Engineer: A glutamate sits on a loop of our target, a TonB family protein from Sporocytophaga, possibly just one domain of it. The binder is a nanobody, numbered sequentially along its chain.

Target: MHKIVFTASFLMFSSVVSFSQTSNKNFAVSKTKETSYVNGEDDLYGFIFKHLKYSEEAKAKKIEGEVMVSFFVEKDSSITNIKILRDMGYGCGDSIRALFKNIKYVPAQENGVAVRSNVMVNIPVRSH

Starting nanobody: QVQLVESGGGLVQAGASLRLSCAASGSIARIRKGTMGWYRQAPGKQRELVAAIRIASFRINYADSVKGRFTISRDRAKNMVYLQMNSLKPEDTAVYYCNFGLKTPTIDEDSWGQGTQVTVSS

Here is the predicted structure of the unmutated complex.
């Protein structure tokens, strides 16, 4: 089975499934733009790796793991309601929260209008 | 092309936990973009997303029916993707598939594993 039904592309022989996309034939139409890290999604890991601070215990134990965090991106690009959904200890959750207070995202848009959105990310952490 | 092999399925009682693994091989080592994830298909139903990770952004998406119970994670060094399934319910019974997708102007990849059966009995 081709995964044709899970793309935004219109494919003449694909069937519609739970993530299917209907072909949009409007020429100047409303569209949804997803929120993203202000410097581009590809640069997020590098920013986190360079700036995330680790406790002395974390560094000594050479920890490796993941921290799951959620937050809202507000219409004005601010980040609010930062929640650590899954922590790995060693102060990593608090360090991620502190780092994310200084991060900006481009807000999501519907029909060219900024909208509030929820983001969940599972951030890899490595102290060594 | 990326090859995907799922494992870890089985028959369990409601309320139990199960961990699925997806081993990726082939051209995966150089991939810095795209999406890896888990889909499932119950008998007579369409395949649906369970959980996915966008590789470059770490963005995670879960189906509403599994939020809080399932956790997707990735071990980049081993090219593994995991699905930890807790508090399993009979309605989670399905064949679970690992997927890798990437579409750029020069790449059009949509790779699927063969699937692993998960059966949850009451």
């Amino acid at each position: 089975m081709h995964k044709i039904v899970f793309t935004a592309s219109f494919l003449m022989f694909s069937s519609v499934v739970s993530f299917s996309q209907t072909s949009n034939k409007n020429f100047a139409v409303s569209k949804t733009k997803e929120t993203s890290y202000v410097n581009g999604e590809d640069d997020l890991y590098g920013f986190i790796f360079k700036h995330l601070k680790y406790s002395e215990e974390a560094k000594a134990k050479k920890i490796e793991g993941e921290v799951m965090v959620s937050f809202f991106v507000e219409k004005d690009s601010s980040i609010t309601n930062i929640k650590i959904l899954r922590d790995m200890g060693y102060g990593c959750g608090d360090s991620i929260r502190a780092l994310f207070k200084n991060i900006k995202y481009v807000p999501a848009q519907e029909n060219g209008v900024a909208v509030r959105s929820n983001v969940m990310v599972n951030i890899p952490v490595r102290s060594h | 092309q990326v090859q995907l092999v799922e494992s870890g399925g089985g028959l369990v009682q409601a309320g139990a936990s199960l961990r699925l693994s997806c081993a990726a091989s082939g051209s995966i080592a150089r991939i810095r973009k795209g999406t890896m994830g888990w889909y499932r298909q119950a008998p007579g139903k369409q395949r649906e997303l369970v959980a996915a990770i966008r590789i470059a952004s770490f963005r995670i998406n879960y189906a509403d029916s599994v939020k809080g119970r399932f956790t997707i994670s990735r071990d980049r060094a081993k090219n593994m993707v995991y699905l930890q399934m807790n508090s399993l319910k009979p309605e989670d019974t399905a064949v679970y598939y690992c997927n890798f997708g990437l579409k750029t102007p020069t790449i059009d990849e949509d790779s699927w594993g063969q699937g692993t059966q998960v059966t949850v009995s009451s």

Analyst: Every structure and binding effect here is computed, not measured. Each mutant is compared with the reference, the best design so far. That is initially the starting nanobody, which has no reliable placement on the target.

Engineer: What does p.Arg59Gly do in CDR2?

Analyst: It scores below the reference. A long, positive side chain disappears, but neither design docks convincingly, so no contact explains the drop.

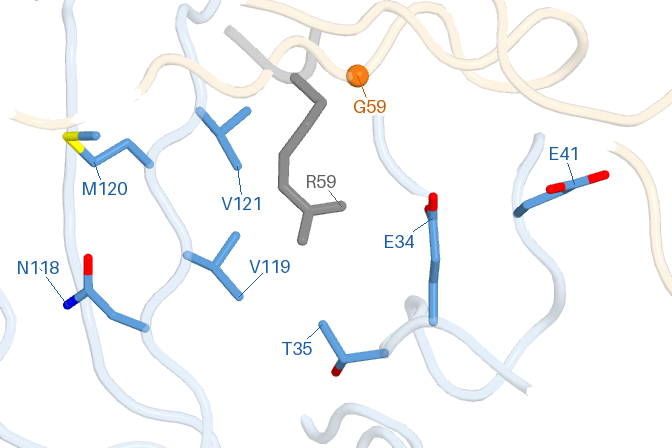
Binder p.Arg59Gly with target Glu34, Thr35 and Glu41, the old side chain gray, the new one orange and target residues blue. The close-ups each come from a single predicted structure, whose polar contacts are dashed; the text goes by what most predictions agree on, which may be fewer bonds.

Engineer: And a bulky aromatic there, p.Arg59Trp?

Analyst: Computed binding goes down. Tryptophan offers a broad ring in place of the charge, but the placement stays too uncertain to interpret.

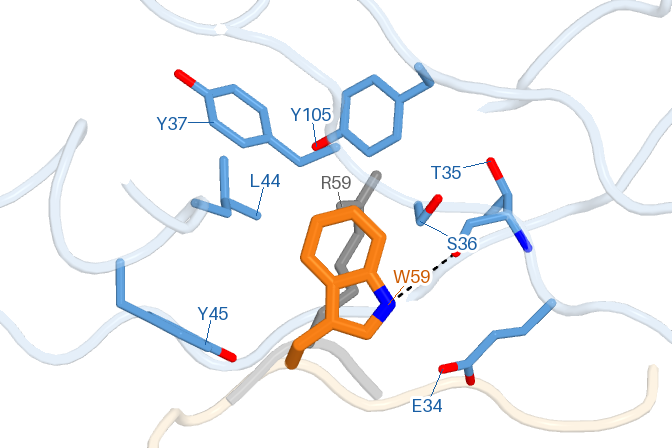
Binder p.Arg59Trp with target Glu34, Tyr37 and Tyr45.

Engineer: What about p.Ser57Ala in the same loop?

Analyst: That comes out behind in the prediction. It removes a hydroxyl, though without a dependable pose I cannot name a lost partner.

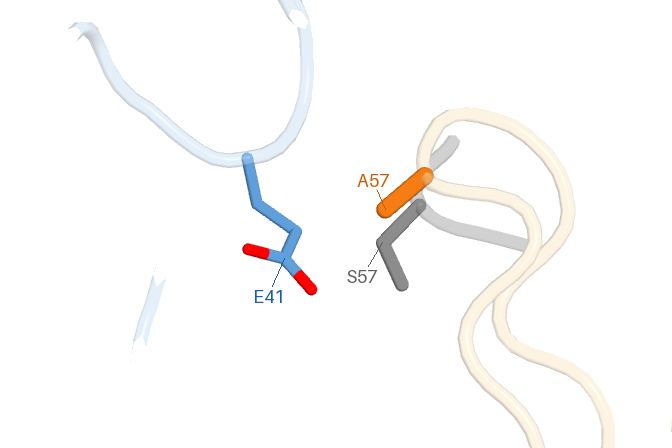
Binder p.Ser57Ala with target Glu41.

Engineer: How does p.Asn61Tyr fare, also in CDR2?

Analyst: Predicted affinity increases, and this mutant becomes the reference. A credible pose emerges, with binder Tyr61 lying against Glu34, the target's loop glutamate, and hydrogen-bonding to it. Tyrosine probably supplies reach and packing surface that asparagine lacks.

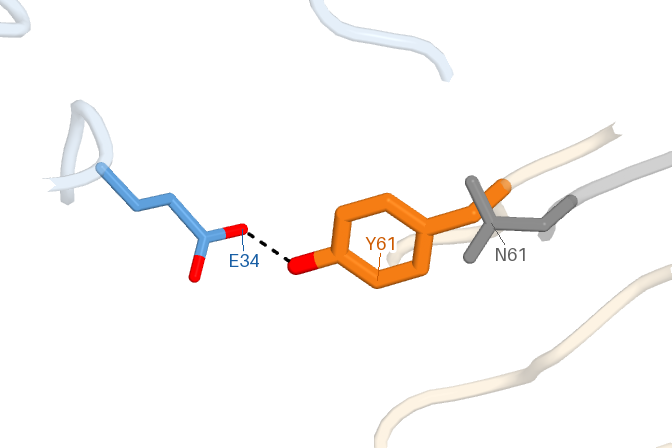
Binder p.Asn61Tyr with target Glu34.

Engineer: With Tyr61 in place, what does p.Arg59Thr do?

Analyst: It scores far below the reference. Binder Arg59 forms a salt bridge with target Glu34, packs against Glu34 and Val119, and hydrogen-bonds to the Thr35 backbone. Short, neutral threonine presumably cannot cover those roles, and the pose becomes unreliable.

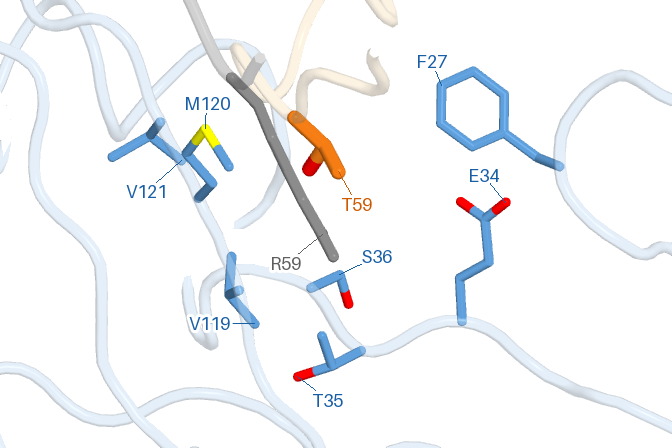
Binder p.Arg59Thr with target Glu34, Thr35 and Val119.

Engineer: And next door, p.Phe58Met?

Analyst: It is predicted to bind more weakly. Binder Phe58 rests against target Tyr45 and Pro124, while its backbone hydrogen-bonds to that of Asn122. Methionine gives no clear pose, suggesting that a flexible hydrophobic chain substitutes poorly for a flat ring.

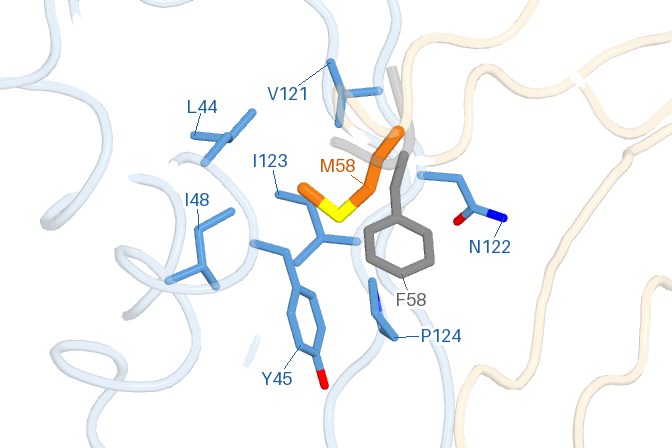
Binder p.Phe58Met with target Tyr45, Asn122 and Pro124.

Engineer: What about a branched residue, p.Phe58Val?

Analyst: Computed binding goes down, and the docking is again uncertain. Valine may be too short to span target Tyr45 and Pro124 as the ring does.

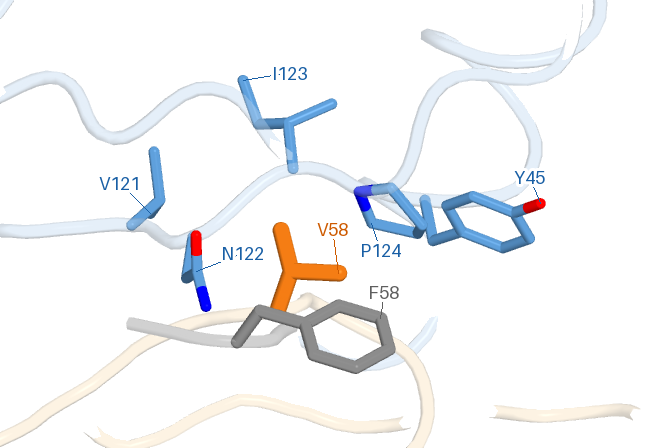
Binder p.Phe58Val with target Tyr45, Val121 and Pro124.

Engineer: Over in CDR3, how does p.Ile107Leu do?

Analyst: It comes out ahead in the prediction and joins Tyr61 in the reference. The pose shifts, but neither isomer touches the target consistently, so direct contacts do not explain the gain.

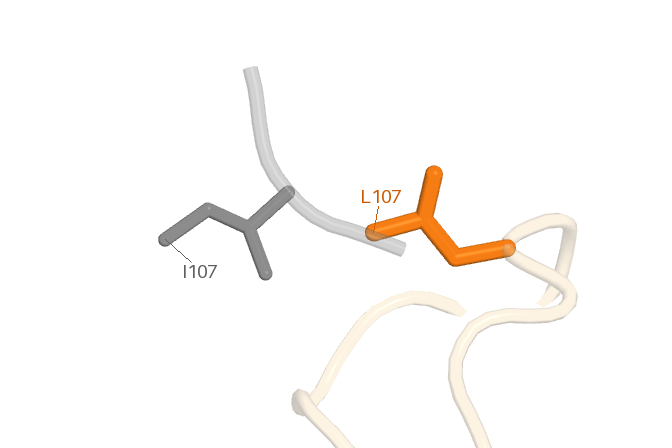
Binder p.Ile107Leu, with no target residue near enough to draw.

Engineer: Back in CDR2, what does p.Arg59Gln do?

Analyst: Predicted affinity decreases sharply. Binder Arg59 now bridges both Glu34 and Glu41 of the target. Glutamine keeps the Thr35 backbone bond and Val119 packing but loses both salt bridges, which suggests that charge matters.

As the pose moves, binder Ser57 loses its hydrogen bond to target Glu41 and its packing against Leu44. Binder Arg54 gains a salt bridge to that glutamate and Ala56 settles against it, apparently without compensating.

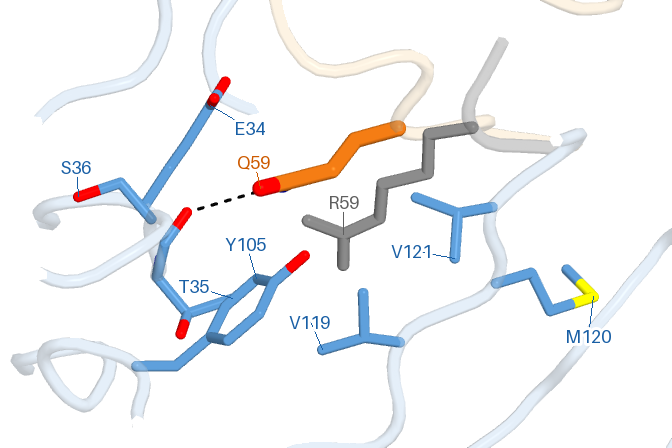
Binder p.Arg59Gln with target Glu34, Thr35 and Val119.

Engineer: And p.Tyr61Phe?

Analyst: That falls far behind in the prediction, with no trustworthy pose. Only the hydroxyl is removed, so the hydrogen bond from binder Tyr61 to target Glu34 looks important beyond the ring's packing.

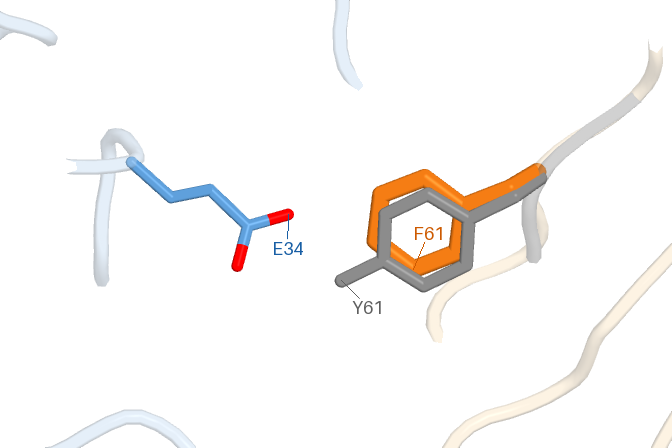
Binder p.Tyr61Phe with target Glu34.

Engineer: What does p.Arg59Gly do in this reference?

Analyst: Computed binding goes down steeply, and the nanobody no longer has a definite placement. Glycine has no side chain to pair with target Glu34 and Glu41 or cover Val119, and it may also loosen the loop.

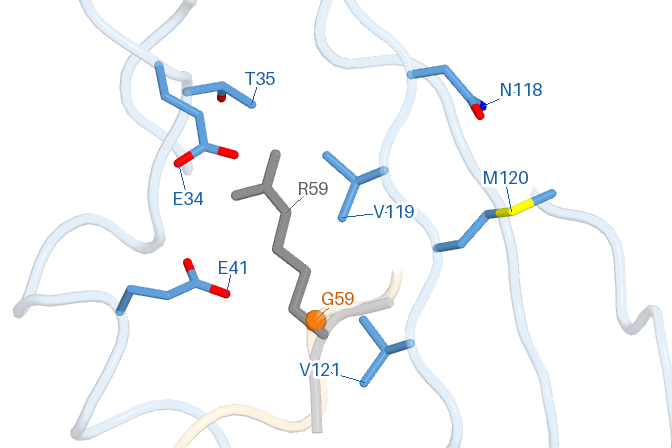
Binder p.Arg59Gly with target Glu34, Glu41 and Val119.

Engineer: And p.Phe58Val, now with Leu107 present?

Analyst: It scores far below the reference. In a shifted pose, valine keeps the backbone bond to target Asn122 and packs against Tyr45, Val121 and Asn122, but misses Pro124. Binder Ser57 also lets go of target Glu41 and Leu44. The larger ring may help seat this whole stretch of CDR2.

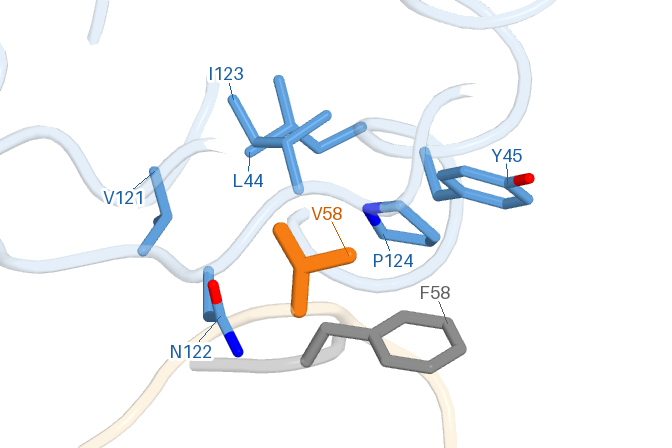
Binder p.Phe58Val with target Tyr45, Val121, Asn122 and Pro124.

Engineer: How about p.Arg59Asn?

Analyst: It is predicted to bind much more weakly, and its docking is unresolved. Asparagine can donate hydrogen bonds, but it lacks the length and charge that seem to suit the target's two glutamates.

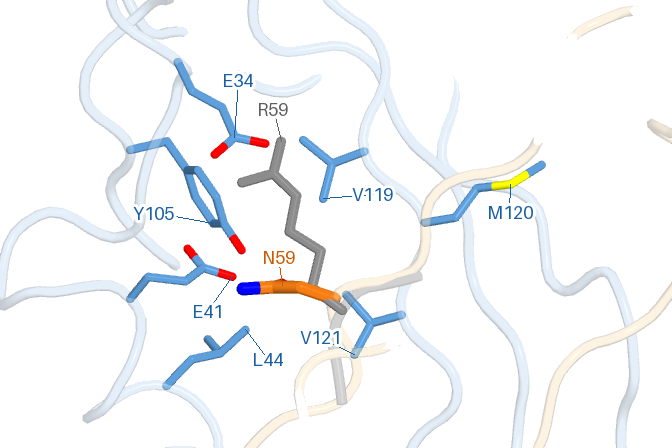
Binder p.Arg59Asn with target Glu34, Glu41 and Val119.

Engineer: What happens with the reversion p.Tyr61Asn?

Analyst: Predicted affinity decreases greatly, and the pose loses definition. Taken with the phenylalanine mutant, this suggests that target Glu34 needs both a ring and a polar tip from this position.

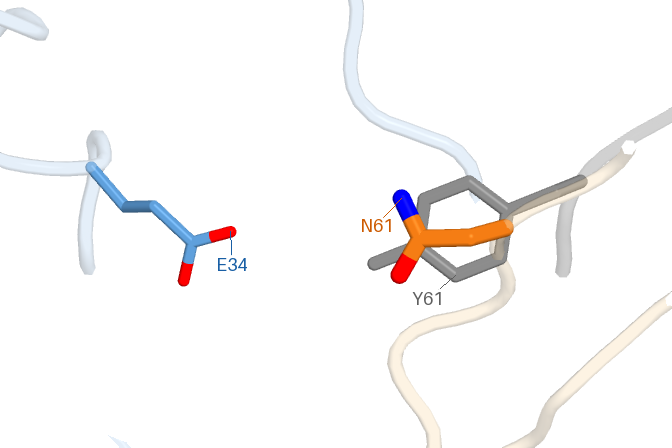
Binder p.Tyr61Asn with target Glu34.

Engineer: And p.Ile60Val, also in CDR2?

Analyst: Computed binding goes up substantially, making this the new reference. Binder Ile60 packs against target Met68, Met120, Val121 and Asn122. Valine, one carbon smaller, keeps only the Met120 packing and the backbone-to-backbone hydrogen bond with that residue.

The pose shifts, and binder framework Arg76 gains a hydrogen bond to target Tyr45. Less bulk may let the nanobody sit more favorably along the target strand, even though this residue touches less.

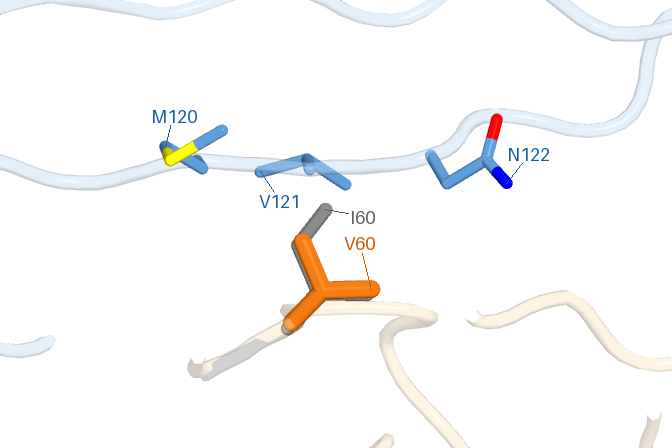
Binder p.Ile60Val with target Met120, Val121 and Asn122.

Engineer: In CDR1, what does p.Arg32Ser do?

Analyst: It comes out far behind in the prediction. Neither side chain makes lasting contact with the target, so the effect seems indirect. In the altered pose, binder Arg59 loses its salt bridge to target Glu41, binder Lys33 leaves target Asp42, and binder Arg76 nears the like-charged target Arg126.

Binder Arg54 trades packing on target Glu41 for a salt bridge, and binder Arg59 gains a hydrogen bond to the target's Asn118 backbone, but these apparently fall short.

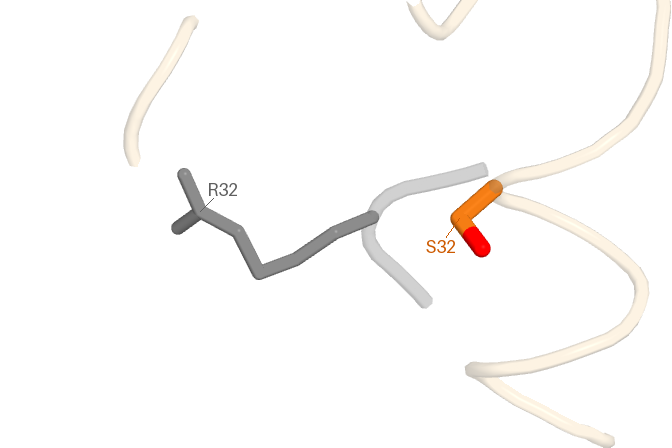
Binder p.Arg32Ser, with no target residue near enough to draw.

Engineer: Which design is best overall?

Analyst: The one carrying p.Ile60Val+p.Asn61Tyr+p.Ile107Leu. It is predicted to bind much more tightly than the start, with moderate confidence in the interface.

Final nanobody: QVQLVESGGGLVQAGASLRLSCAASGSIARIRKGTMGWYRQAPGKQRELVAAIRIASFRVYYADSVKGRFTISRDRAKNMVYLQMNSLKPEDTAVYYCNFGLKTPTLDEDSWGQGTQVTVSS

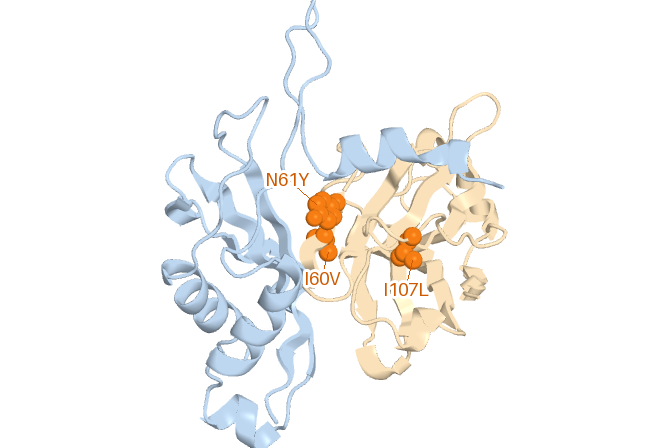
The whole final complex, target pale blue and binder pale orange, with side chains that differ from the start as orange spheres.

Engineer: So what does this target want from a binder?

Analyst: The predictions favor an interface centered on CDR2. Binder position 58 needs an aromatic ring against target Tyr45 and Pro124, and position 59 a long, positive side chain for Glu34 and Glu41. Position 60 does better with compact valine than isoleucine beside target Met120, and position 61 needs tyrosine's ring and hydroxyl at Glu34. Backbone hydrogen bonds from binder positions 58 and 60 tie this stretch to the target strand.

Binder Tyr39, Arg47, Leu49 and Trp112 also cover the target's helical Phe6 and Phe13, though no mutant probes those contacts. The computed results argue for keeping binder Ser57, Leu107 and Arg32, even though the last two make no steady contact. They argue against removing the charge at 59, the ring at 58 or the hydroxyl at 61.